Refining a nanobody against a cupin domain

The starting design is a 122-residue nanobody that sits against a cupin domain-containing protein, mainly through its CDR2 and CDR3 loops. All structures and binding effects here are computed; none has been measured.

Target: MDLLQGDDVLDDVLFVSLEEVCESEPFSGFKVRFVHTRFMTLAYWQVGAGSVLPVHRHPHEQVMNVVKGKFELTIENATRRLESGVVAVIPPDAEHYGRAITDCFIIDVFYPIREDLV

Starting nanobody: QVQLVESGGGLVQPGGSLRLSCAASGFTIRNYSIGWYRQAPGKQRELVARFFSGFGTYYADSVKGRFTISGDNAKNTVYLQMNSLKPEDTAVYYCNAAKFNAGTGEYEEDYWGQGTQVTVSS

Numbering runs sequentially along each chain, not by an antibody scheme. The nanobody's Phe52 and Phe100 both lie against the target's Phe27 and Pro54, while its Phe55 nestles among target Phe27, Phe30, Trp45, Leu53 and His56. Its Thr57 and Ala102 form backbone hydrogen bonds with target Arg57 and Val52 respectively, and framework Lys64 makes a salt bridge to target Glu95.

Swaps are always in the nanobody, and each trial is compared with the baseline, the best design so far.

1. Is p.Gly54Arg/p.Thr57Ser affinity-enhancing, affinity-reducing or neutral? Prediction: strongly affinity-reducing. The variant has no reliable docked position. In CDR2, Gly54 grazes the target's Trp45, Arg114 and Leu117, so a long, positive arginine may crowd the site and repel Arg114. Serine keeps the hydroxyl of Thr57 and looks milder, but the swaps are not tested apart.

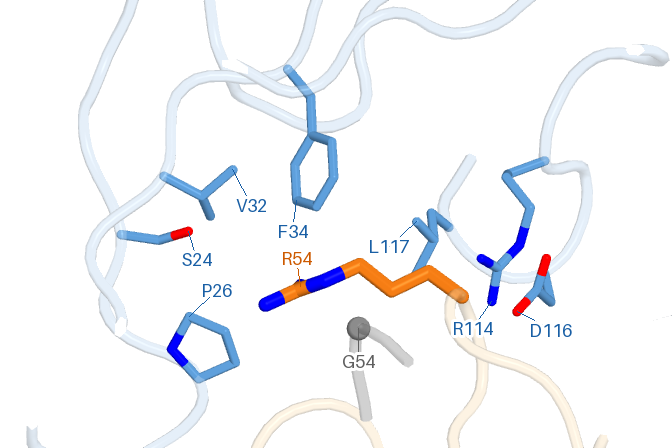
p.Gly54Arg laid onto the baseline pose near target Arg114 and Leu117, with the old side chain gray, the new one orange and target residues blue. These views use one predicted model apiece and draw its polar contacts as dashes; only those that persist from model to model count as bonds in the text.

2. Which should bind more tightly, p.Gly56Leu/p.Phe100Tyr or the baseline? Prediction: the baseline, by far. The variant finds no convincing fit. Gly56 in CDR2 brushes the target's His56, Arg57 and Arg114, where leucine may lack room. Tyrosine adds a hydroxyl to the CDR3 ring that meets target Phe27, Val52 and Pro54. Either swap could be responsible.

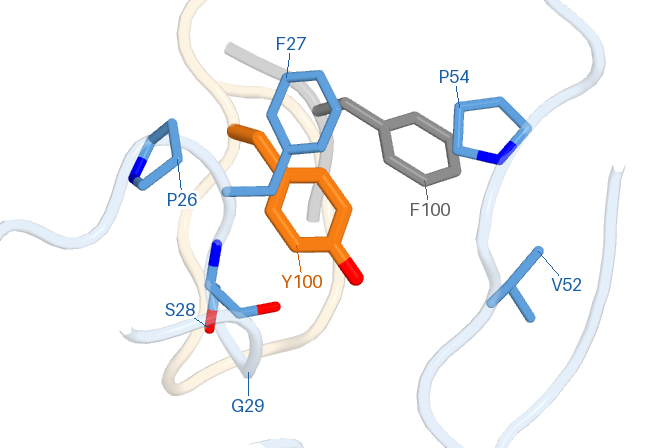
p.Phe100Tyr overlaid on the baseline pose, with target Phe27, Val52 and Pro54.

3. Would dropping p.Phe52Arg/p.Phe55His mean missing a better binder? Prediction: no, expected binding falls sharply. No dependable complex emerges. Both CDR2 phenylalanines cover largely nonpolar surface around the target's Phe27, and a charged arginine and a smaller, polar histidine are probably poor substitutes, though their separate effects are unknown.

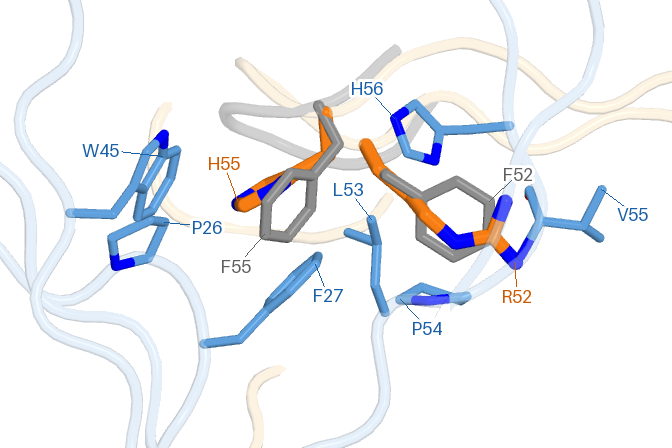
p.Phe52Arg/p.Phe55His superimposed on the baseline pose, beside target Phe27, Trp45 and Pro54.

4. Does p.Thr57Tyr/p.Tyr58Leu raise affinity, lower it or leave it alone? Prediction: it lowers affinity. Tyr57 keeps the backbone pairing with target Arg57 but loses threonine's additional hydrogen bond to that backbone. It gains contact with target His58 and Asp116, hydrogen-bonding to the latter. Leu58 still touches target Val55, and nanobody Phe55 picks up target Pro54. The new contacts apparently do not repay what is lost.

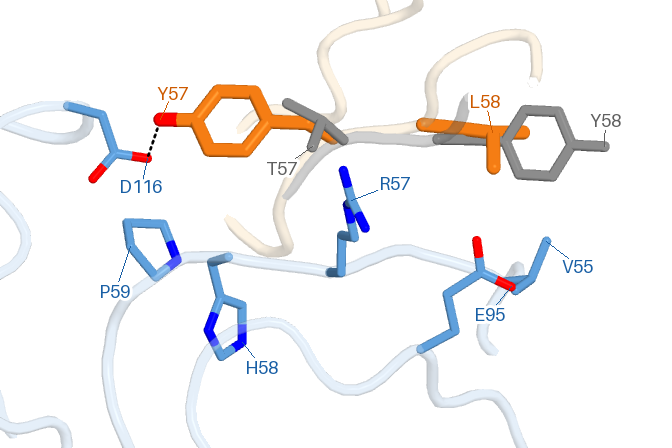
p.Thr57Tyr/p.Tyr58Leu with target Val55, Arg57, His58 and Asp116.

5. Between p.Phe100His and the baseline, which holds the target more tightly? Prediction: the baseline, by a wide margin. This single swap leaves the docking uncertain. The target's Phe27, Val52 and Pro54 offer a greasy surface, which histidine's smaller, more polar ring probably covers poorly.

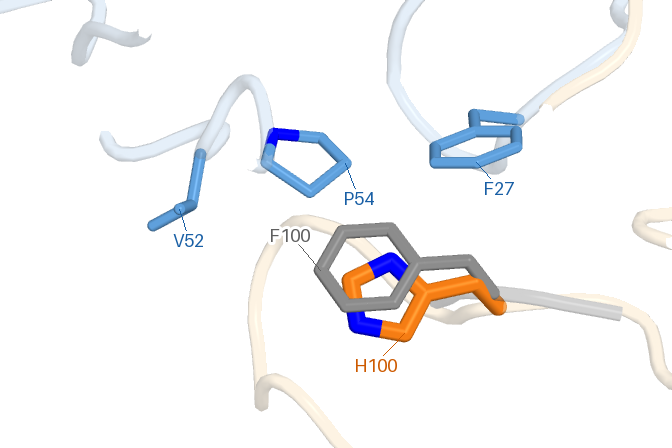
p.Phe100His beside target Phe27, Val52 and Pro54.

6. If I discard p.Tyr58Asp/p.Phe100Leu, do I lose a better binder? Prediction: no, modelled binding is far weaker. The nanobody cannot be placed with confidence. Aspartate puts a charge where Tyr58 rested on the target's nonpolar Val55, and leucine removes the flat ring facing target Phe27 and Pro54. Either loss could matter.

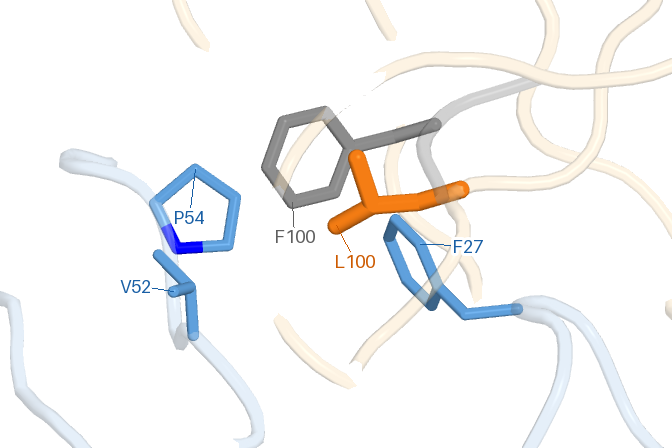
p.Phe100Leu facing target Phe27, Val52 and Pro54.

7. Does p.Thr28Ser/p.Ala102Gly enhance affinity, reduce it or do neither? Prediction: it enhances affinity. Position 28 in CDR1 makes no lasting contact before or after. In CDR3, Gly102 gives up alanine's contacts with target Phe30 and Ser51, keeps the backbone hydrogen bond to target Val52 and adds one to target Ser28. That suggests a closer backbone fit, although this trial cannot divide the credit. Both swaps enter the baseline.

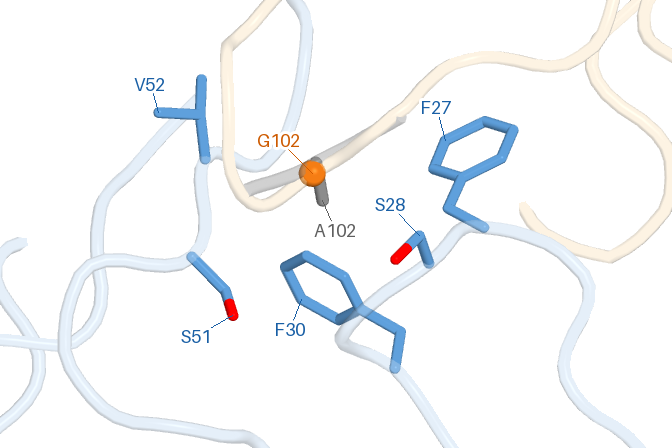
p.Ala102Gly among target Ser28, Phe30, Ser51 and Val52.

8. Which is the tighter binder, p.Phe100Pro/p.Glu108Ala or the baseline? Prediction: the baseline, by a long way. The variant has no trustworthy binding mode. Proline removes the aromatic contact with target Phe27 and Pro54 and constrains the CDR3 backbone. It is the likelier cause, since Glu108, also in CDR3, has no steady contact to lose.

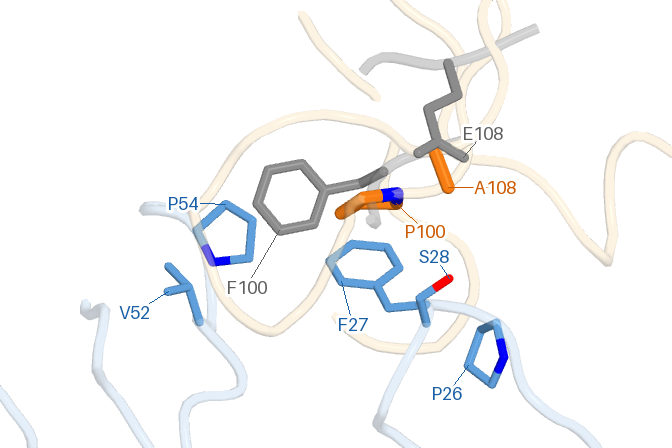
p.Phe100Pro/p.Glu108Ala, shown with target Phe27, Val52 and Pro54.

9. Would skipping p.Gly102Asp mean overlooking a better binder? Prediction: no, computed binding drops steeply. No credible pose remains. Gly102 lies close enough to bond with the backbones of target Ser28 and Val52, which probably leaves little room for a side chain and little water for a charge.

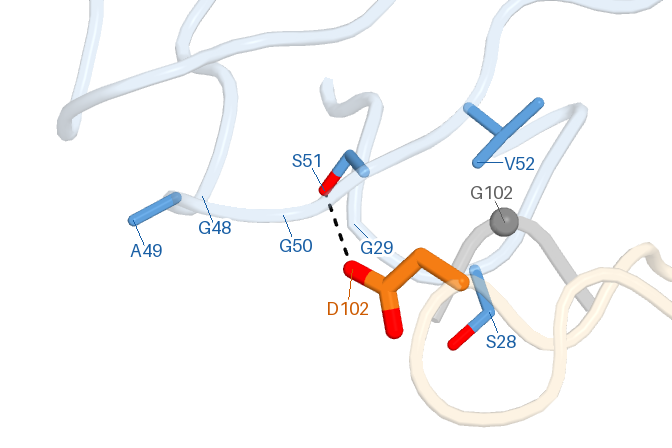
p.Gly102Asp next to target Ser28, Ser51 and Val52.

10. Is p.Gly56Leu/p.Thr57Tyr helpful, harmful or neutral for affinity? Prediction: very harmful. The docking becomes unreliable as two bulky side chains arrive where CDR2 pairs with the backbone of target Arg57. Tyr57 still allowed a pose in trial 4, whereas both variants carrying Leu56 lose theirs. That points toward leucine without isolating it.

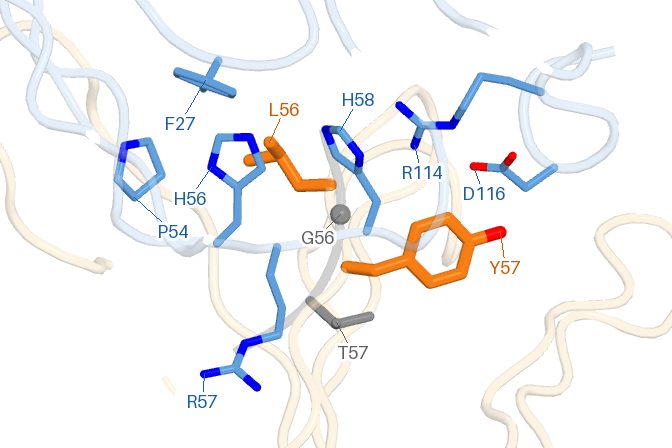
p.Gly56Leu/p.Thr57Tyr near target His56, Arg57, Arg114 and Asp116.

11. Does p.Arg30Gly or the baseline bind more tightly? Prediction: neither; they look equivalent. Neither arginine nor glycine at this CDR1 position holds a steady contact with the target, so the long, charged side chain seems to contribute little. The baseline keeps Arg30.

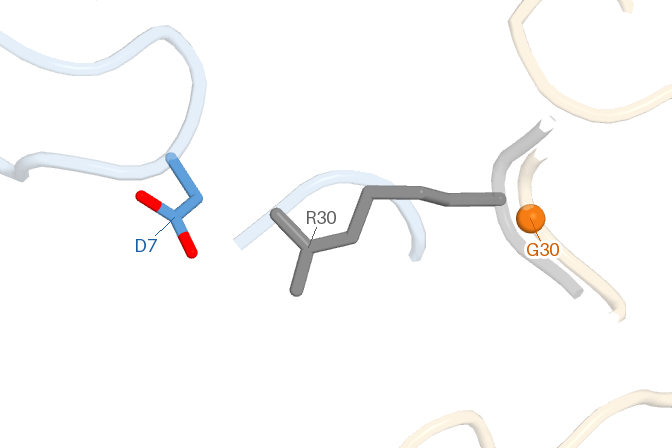
p.Arg30Gly with target Asp7.

12. Suppose I set p.Ser33Ala aside: would I miss a better binder? Prediction: yes, it is expected to bind better. Serine and alanine at this CDR1 position both just skim target Phe27, but nanobody Phe55 now also rests on target Pro54. Removing a hydroxyl beside an aromatic ring may help the nonpolar cluster settle. Ala33 is carried forward.

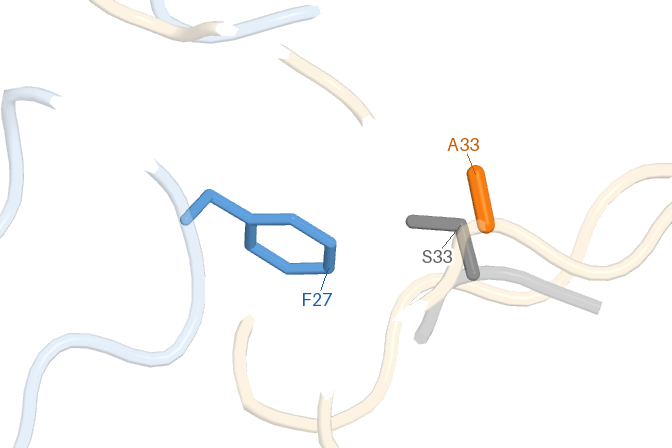
p.Ser33Ala beside target Phe27.

13. Would you class p.Gly102Ala as affinity-enhancing, affinity-reducing or neutral? Prediction: affinity-reducing. The restored methyl touches target Phe27, Phe30 and Ser51, and the backbone bond to target Val52 survives. However, nanobody residues 102 and 103 both lose their backbone bonds to target Ser28, and Phe55 loses target Pro54. This reversal isolates glycine's advantage, which probably comes from letting the loop lie closer.

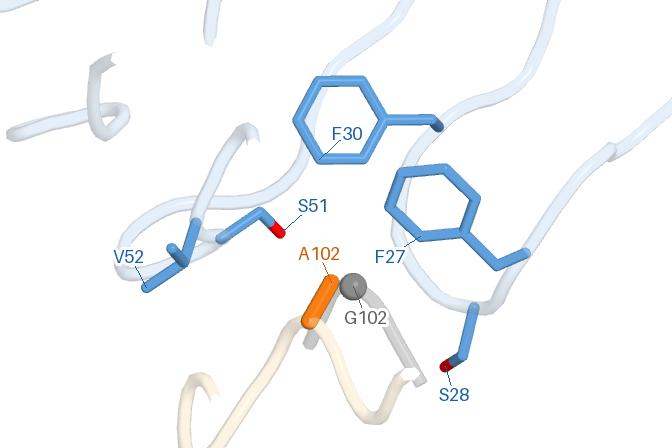
p.Gly102Ala amid target Phe27, Ser28, Phe30 and Val52.

14. Which grips the target more tightly, p.Phe100Tyr or the baseline? Prediction: the variant. Tyrosine keeps the ring against target Phe27 and Pro54 and adds a hydrogen bond to the backbone of target Val52, plausibly through its hydroxyl. The decline in trial 2 therefore probably came from Leu56, though the baseline has since changed. Tyr100 is retained.

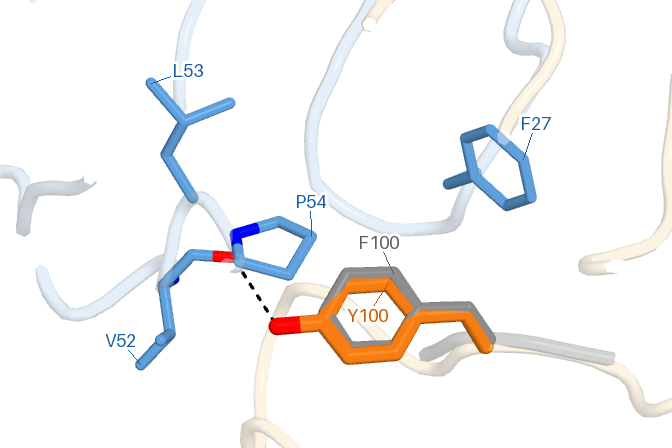
p.Phe100Tyr with target Phe27, Val52, Leu53 and Pro54.

15. Would leaving out p.Phe52Met/p.Ser53Phe cost me a better binder? Prediction: yes, modelled binding improves. In CDR2, flexible, nonpolar Met52 preserves the contacts with target Phe27 and Pro54. Where Ser53 only grazed the surface, Phe53 lies against target Pro26, Phe34 and Leu117. Nanobody Gly103 loses its backbone bond to target Ser28, a cost the pair apparently outweighs. Both swaps join the baseline.

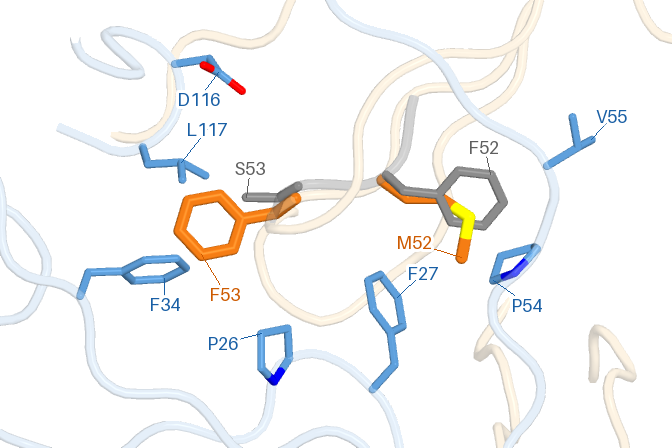
p.Phe52Met/p.Ser53Phe with target Pro26, Phe27, Phe34, Pro54 and Leu117.

16. Does p.Phe53Ser/p.Tyr58Asn strengthen binding, weaken it or leave it unchanged? Prediction: about unchanged. Ser53 gives up the close contact with target Pro26, Phe34 and Leu117, and Asn58 only brushes target Val55 and Glu95. The contacts do not explain why losing both rings costs so little, and the result cautions against crediting Phe53 alone for trial 15. The baseline stands.

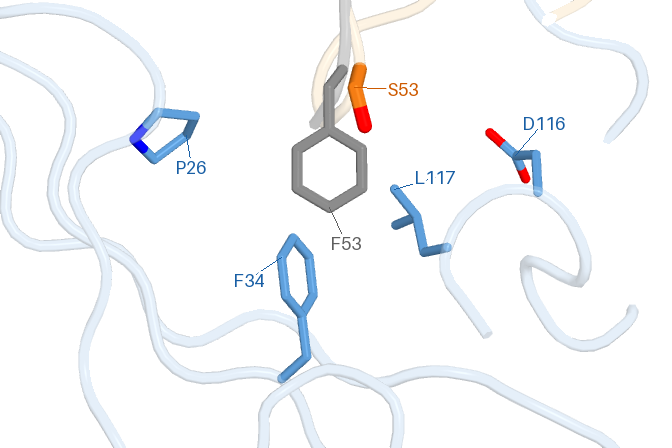
p.Phe53Ser near target Pro26, Phe34 and Leu117.

The best design overall comes from trial 15 and carries p.Thr28Ser/p.Ser33Ala/p.Phe52Met/p.Ser53Phe/p.Phe100Tyr/p.Ala102Gly. It is predicted to bind far better than the start, with a confidently modelled interface.

Final nanobody: QVQLVESGGGLVQPGGSLRLSCAASGFSIRNYAIGWYRQAPGKQRELVARFMFGFGTYYADSVKGRFTISGDNAKNTVYLQMNSLKPEDTAVYYCNAAKYNGGTGEYEEDYWGQGTQVTVSS

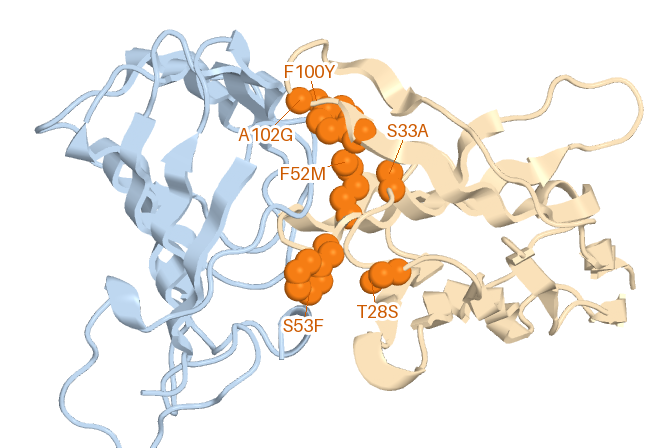
The final complex, with the target pale blue, the nanobody pale orange and side chains that differ from the start as orange spheres.

What does this target want from a binder? The predictions favor nonpolar cover around its Phe27 and Pro54. On the nanobody, that means phenylalanine at 55, methionine or phenylalanine at 52, alanine at 33 and a large aromatic ring at 100, preferably tyrosine, which also bonds to the backbone of target Val52.

They also favor close backbone pairing, with nanobody Gly102 against target Ser28 and Val52, and Thr57 against target Arg57. Positions 53 and 58 look more forgiving, and Arg30 appears dispensable.

The clearest things to avoid are histidine at 100 and alanine or, especially, aspartate at 102. Paired swaps also argue, less directly, against bulk at glycines 54 and 56, charged or polar replacements at 52 and 55, and nonaromatic residues at 100.